Reshaping a minibinder against a DUF3304 protein

The binder covers a patch of beta strands and neighbouring loops on a DUF3304 domain-containing protein from the Pseudomonas syringae group. The strands display isoleucines and aromatic rings, while the loops carry several acidic side chains.

Target sequence: MKRKILIHAIARWPKLTATFLILALWDFATPYVSVYYSDKADGELSYTWITDHRISRGGIEPGGATGDSGHIFQKKDFFMYFQWWDNAGISGCVNIDPQWPETTIFIDANGRIDLNVKGATDVKRFSLCPGGEDPDFLGLARPVE

Starting binder, 63 residues: DEDFYRRFSEELERLSASGALSEEVLERLLEELIAARRSLSPEEFDASFAVYNRFLRAFPRSR

Backbone model:
Amino acid sequence: MKRKILIHAIARWPKLTATFLILALWDFATPYVSVYYSDKADGELSYTWITDHRISRGGIEPGGATGDSGHIFQKKDFFMYFQWWDNAGISGCVNIDPQWPETTIFIDANGRIDLNVKGATDVKRFSLCPGGEDPDFLGLARPVE
Amino acid sequence: DEDFYRRFSEELERLSASGALSEEVLERLLEELIAARRSLSPEEFDASFAVYNRFLRAFPRSR
């Protein structure tokens, strides 16, 4: 094997390494949102993520979590909504403003956002969805100041 | 385009009254609303989403 072939292979290896490091830093810088569901709940929490142009659905078992990501450079018209409902018919919807590194929301066993766990729910990073003035639709009875 | 809120609200009311409102139909309507978001004023989008959420909340889902 010629020495020039080996030298070119080594030179390309540092470029591949730099590329992966840049991609890894991009992933790390991306803000994430996590929603946790109480382990004392009786059943699955069904949900819909509505993020920008993407809609995804699923369920959270008691004690489980779901999540989605914002963008490093969020456009002015970026939006993120999270809707959920439980087996008892309690439901909620929030508009989330993701912040690096992570925004967290805890939903209690009654399907309501848990405001009593200090530092657990980032109340400054979400607001009511449109139509949220109806207290039965959201886990919050009133807008949080 | 011009009156998305009216058409969207009337469609939801019509489907609900006729008994044709299903989980699949609600999913399609949400996708349609989100696809239209960039062409709507913030006020028109919020009003449309509020109507959607009222029908979603009233829809008999897993209990």

The binder meets this surface with its second and third helices. Each step makes replacements in the parent sequence, meaning the best design so far. All structures and effects here come from computation, and none from experiment.

1. With F49R+R63V, is predicted binding tightened or loosened? Result: Greatly loosened, by the look of it. Binder F49, on helix 3, rests against target Y81 and P130, while the terminal R63 only grazes target N87. The variant has no reliable bound structure. Putting a charge among those rings is the likelier problem, though the replacements are not tested separately.

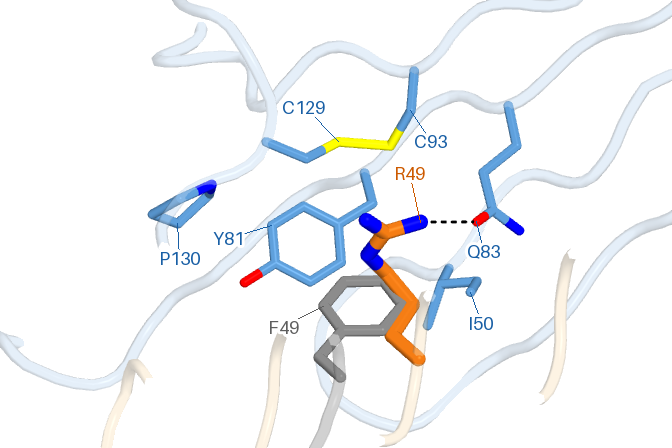
F49R near target I50, Y81 and P130, with the old side chain gray, the new one orange and target residues blue. Here and below, any dashes link polar atoms that lie close in one sampled model; the description keeps to bonds found in a majority of the models.

2. Before I34T+F49L goes on the order sheet, is it expected to hurt binding? Result: Yes, predicted binding suffers badly. Binder I34, on helix 2, lies against target I50 and F79. Threonine makes that spot more polar, and leucine removes the binder ring facing target Y81. Together they may offer too little hydrophobic surface, and the variant cannot be placed with confidence.

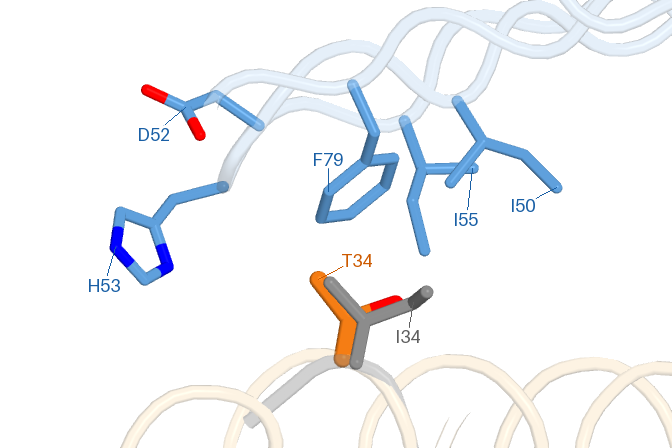
I34T beside target I50, I55 and F79.

3. Would R37W+A50Y strengthen the binder's modelled grip? Result: No, it weakens it sharply. On helix 2, R37 hydrogen-bonds to the backbone of target D77 and leans on F79. On helix 3, A50 sits against target P130. No dependable pose emerges, perhaps because the hydrogen bond is lost or the large rings crowd the interface.

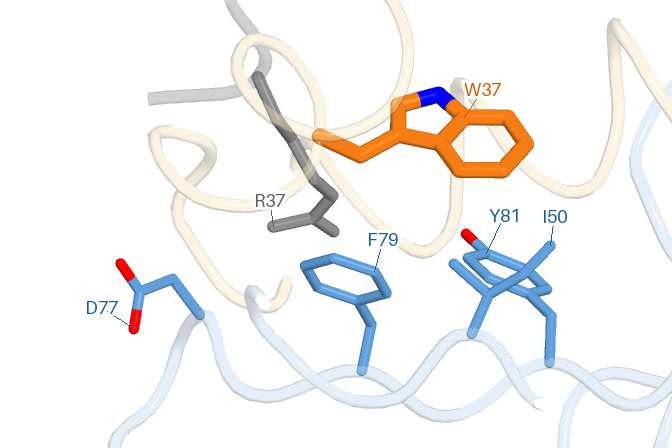
R37W overlaid on the parent pose, near target D77, F79 and Y81.

4. Does R38D+P60V tighten or loosen predicted binding? Result: It tightens it greatly, and both replacements enter the parent sequence. On helix 2, R38 only brushes target D77, whereas D38 lies against target H53 and hydrogen-bonds to it. On helix 3, P60 has no steady partner, whereas V60 meets target W85 and G89.

Elsewhere, binder R37 gains a salt bridge to target D52 and contact with H53, and binder E23 hydrogen-bonds to target W85. Binder I34, F45 and R61 lose contact with target F79, Y81 and W85, respectively. New anchors on both helices plausibly outweigh those losses, but neither replacement can take sole credit.

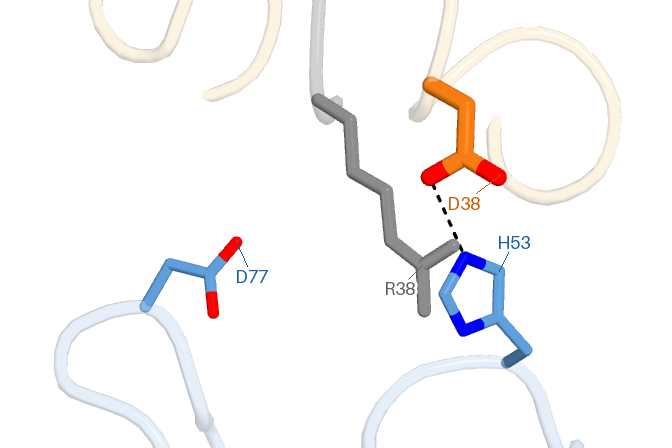
R38D with target H53 and D77.

5. Before ordering E23Q+Y52R, should we expect it to hurt binding? Result: Yes, the predicted loss is large. Binder E23, on helix 2, hydrogen-bonds to target W85, and binder Y52, on helix 3, hardly reaches target Q83. The variant finds no convincing placement. Both replacements make the binder more positive, but these light contacts do not explain so large an effect.

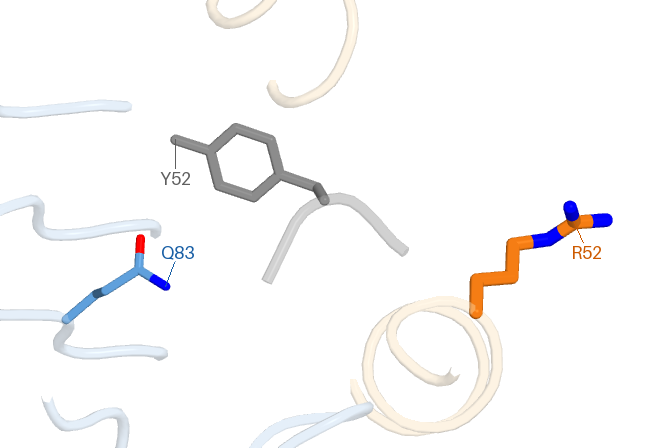
Y52R overlaid on the parent pose, beside target Q83.

6. Would E27Y+D38Y strengthen the grip? Result: No, the computed grip is far weaker. These helix 2 acids have complementary partners: E27 forms a salt bridge with target R57, and D38 hydrogen-bonds to target H53. Neither tyrosine makes a lasting contact. The binder shifts, its R37 leaves target D52 and H53, and its L56 leaves target Q83. The acids may help hold the helix in register.

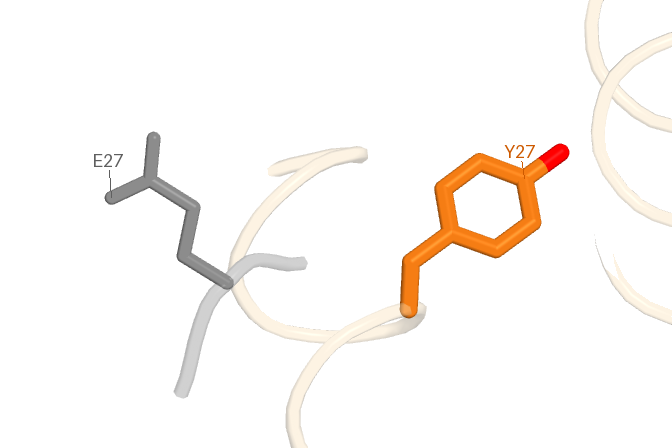
E27Y, with the old binder laid onto the new pose and no target residue close enough to draw.

7. With D46N+V60A, is modelled binding tighter or looser? Result: Much looser, it appears. On helix 3, N46 keeps the contact that D46 makes with target P130, while A60 still touches target W85 but loses valine's contact with G89. The smaller side chain may fill that space poorly, though the lost charge could also matter.

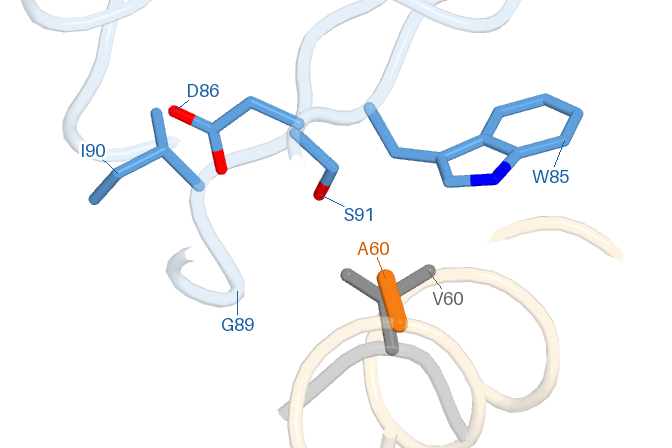
V60A near target W85, G89 and S91.

8. Before D46K+A50P is ordered, is it predicted to do harm? Result: Yes, a great deal. Both binder positions still touch target P130, and P50 also reaches target G131. Binder I34 and F45 regain target F79 and Y81, while binder R37 loses target H53. The contacts alone do not explain the drop. Proline may strain helix 3, since it cannot donate a backbone hydrogen bond, and the charge reversal may contribute.

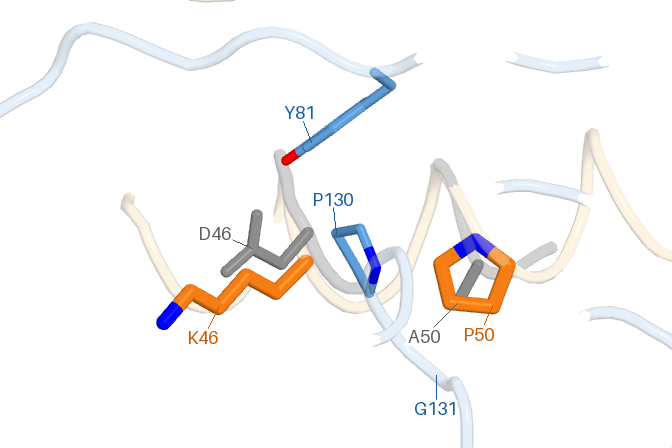
D46K+A50P with target Y81, P130 and G131.

9. Would R37M+Y52N give a firmer grip? Result: No, the predicted grip weakens drastically. In the parent sequence, R37 forms salt bridges with target D52 and D77 and lies along target H53 and F79. Methionine is long and flexible but cannot pair with acids, and no trustworthy pose results. Binder Y52 only skims target Q83, although its loss may matter too.

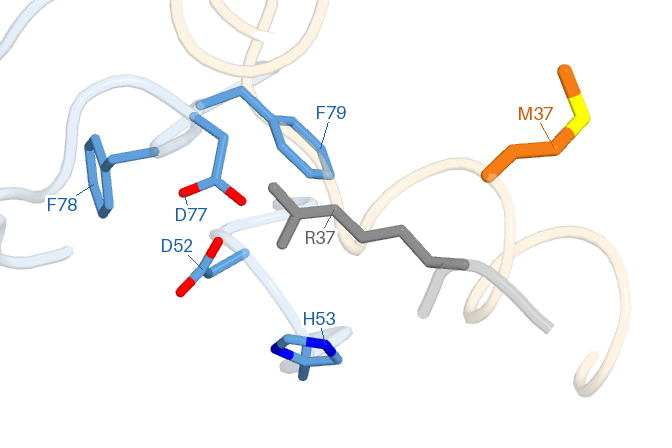
R37M overlaid on the parent pose, among target D52, H53, D77 and F79.

10. With R37T+D46T, is predicted binding tightened or loosened? Result: Loosened, by the look of it. Binder T37 keeps contact with target H53 but gives up D52, D77 and F79. Binder T46 still touches target P130, while binder L56 slips off target Q83. A short, neutral side chain seems a poor substitute for arginine between the target's acidic loops.

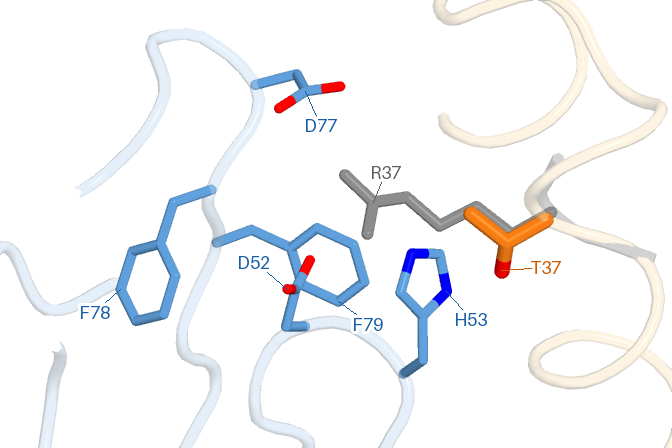
R37T among target D52, H53, D77 and F79.

11. Before R37L+F45L goes on order, does it look harmful? Result: Yes, computed binding suffers severely. Binder R37 and F45, the latter on helix 3, both press against target F79, so this step alters both of those contacts. Leucine also cannot replace arginine's salt bridges. Either loss might explain why the variant has no reliable bound arrangement.

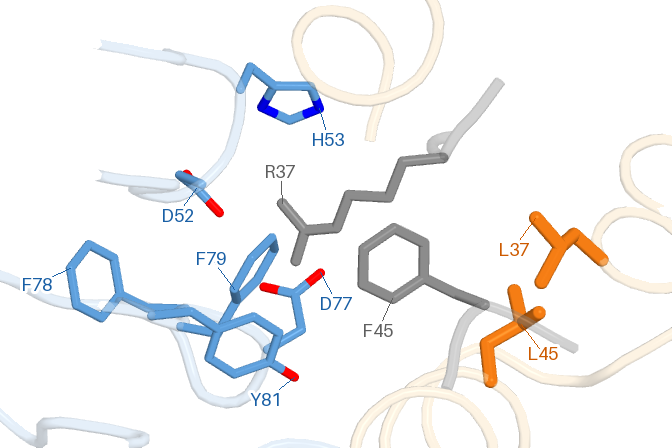
R37L+F45L overlaid on the parent pose, near target D52, D77 and F79.

12. Would F45I+F49M strengthen the grip? Result: No, predicted binding stays roughly where it was, and the parent sequence is kept. Binder I45 only grazes target F79, and binder M49 retains target Y81 and P130 but loses I50. Nearby contacts rearrange: binder I34 picks up target F79, for instance, while binder D46 leaves target P130. Flexible methionine may cover much of the ring's footprint, with gains and losses cancelling out.

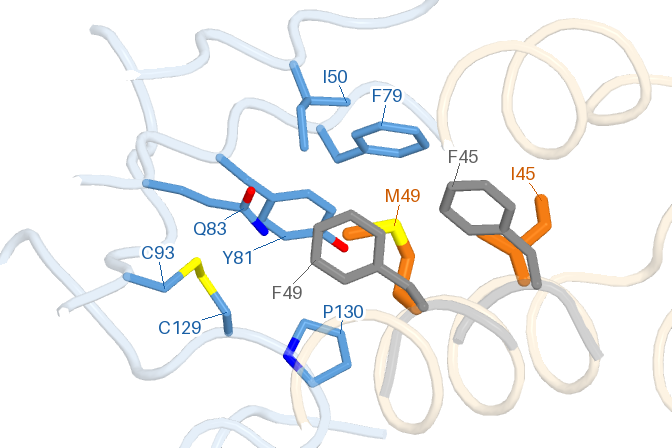
F45I+F49M with target I50, F79, Y81 and P130.

13. Does F45Y+L56Y tighten or loosen modelled binding? Result: It loosens it greatly. Binder Y45 stays on target F79. On helix 3, Y56 keeps leucine's contacts with target Q83 and W85 and adds a hydrogen bond to W85. However, binder E23 loses its own bond to that tryptophan, and binder R37 leaves target H53. One or both hydroxyls may be costly to take out of water.

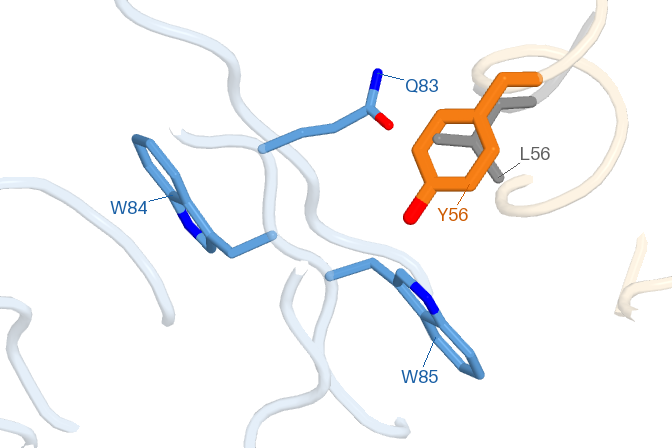
L56Y beside target Q83, W84 and W85.

14. Before ordering F49L+R63P, should we expect binding to suffer? Result: Yes, it is predicted to weaken. Binder L49 holds target Y81 and P130 but loses I50, and binder L56 loses target Q83. In this parent sequence, R63 hydrogen-bonds to the backbone of target D86, whereas proline finds no steady partner. Step 12 tolerates the same I50 and Q83 losses, so leucine's branched shape or the detached tail may be responsible.

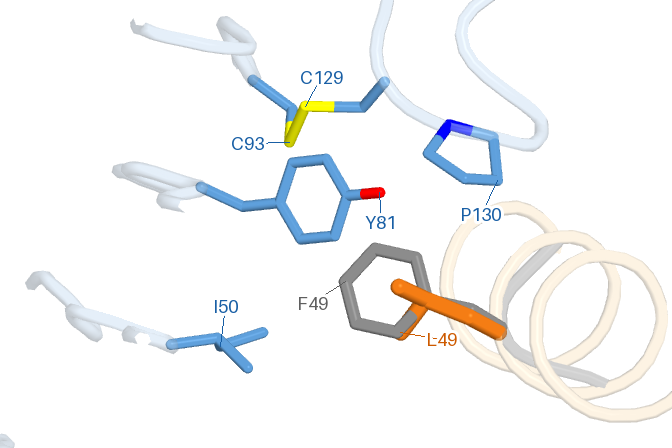
F49L near target I50, Y81, C93 and P130.

15. Would E31D+L56F strengthen how the binder grips the target? Result: Yes, predicted binding strengthens, and both replacements join the parent sequence. On helix 2, E31 rests on target I55, whereas the shorter D31 forms a salt bridge with target R57. Binder F56 keeps leucine's partners, target Q83 and W85, while binder E23 loses its hydrogen bond to W85. The gain could come from the new charge pair, the broader aromatic surface or both.

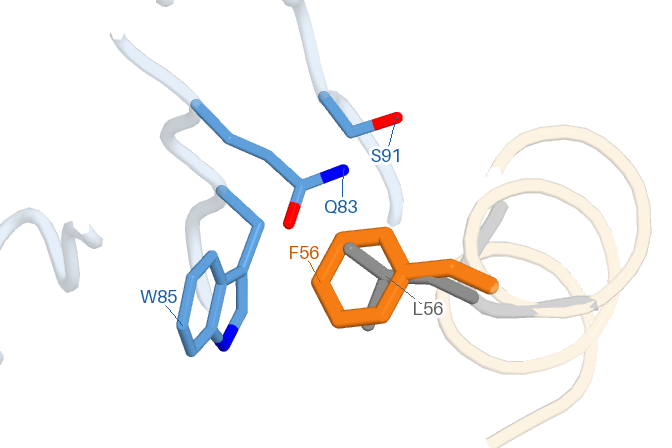
L56F with target Q83, W85 and S91.

16. With V51A+N53Q, is computed binding tightened or loosened? Result: Loosened by a wide margin. On helix 3, V51 has no regular target contact, but N53 hydrogen-bonds to target Q83 and the backbone of P130. Glutamine carries the same amide one carbon farther out, which may spoil that geometry. With no credible pose and both residues changed, the cause stays uncertain.

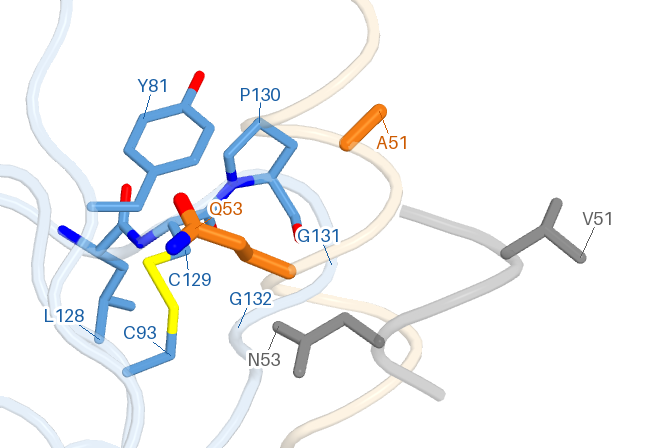
V51A+N53Q overlaid on the parent pose, near target Y81, P130 and G131.

17. Before R37Y+V60Q goes on the order sheet, is it expected to hurt? Result: Yes, predicted binding suffers heavily. Binder Y37 still lies on target H53 and F79 but lacks the salt bridges to D52 and D77. Binder Q60 keeps target W85 and trades G89 for S91. The binder shifts, its D38 no longer rests on target H53, and its own R57 loses target G131 and E133. Packing alone seems unable to replace the arginine at position 37.

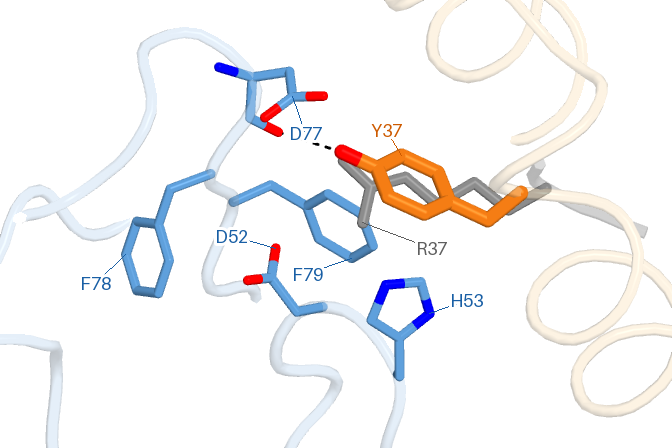
R37Y among target D52, H53, D77 and F79.

The best design overall comes from step 15. It carries E31D+R38D+L56F+P60V and is predicted to bind far better than the starting binder.

Final sequence: DEDFYRRFSEELERLSASGALSEEVLERLLDELIAARDSLSPEEFDASFAVYNRFFRAFVRSR

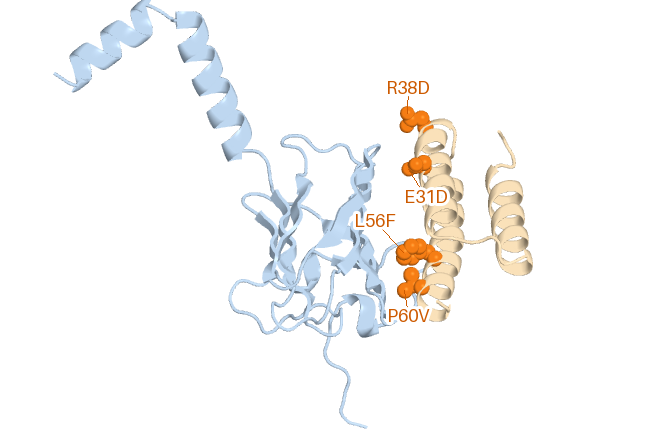
The final complex, with the target pale blue, the binder pale orange and the side chains of E31D+R38D+L56F+P60V as orange spheres.

So what does this target want? The predictions favor a hydrophobic centre bordered by matched polar groups. Binder L30 and I34 cover target I50 and I55, binder F45 meets target F79, and binder F49 sits among target I50, Y81, C93 and P130. Methionine at 49 is tolerated alongside isoleucine at 45. Around target W85, the favored binder residues are the nonpolar F56 and V60.

At the edges, the predictions favor arginine at binder position 37, bridging target D52 and D77, and every step that replaces it fares worse. They also favor binder acids at 27 and 31 facing target R57, and at 38 facing target H53. On helix 3, the best design keeps a small A50 and an acidic D46 beside target P130, N53 bonding to target Q83, and R57 pairing with target E133.

The predictions argue against removing those charges, putting a charge at binder position 49, placing proline or a large ring at 50, lengthening 53, introducing tyrosines at 45 and 56, or making 60 smaller or polar. Because the replacements come in pairs, each single-position preference remains an inference.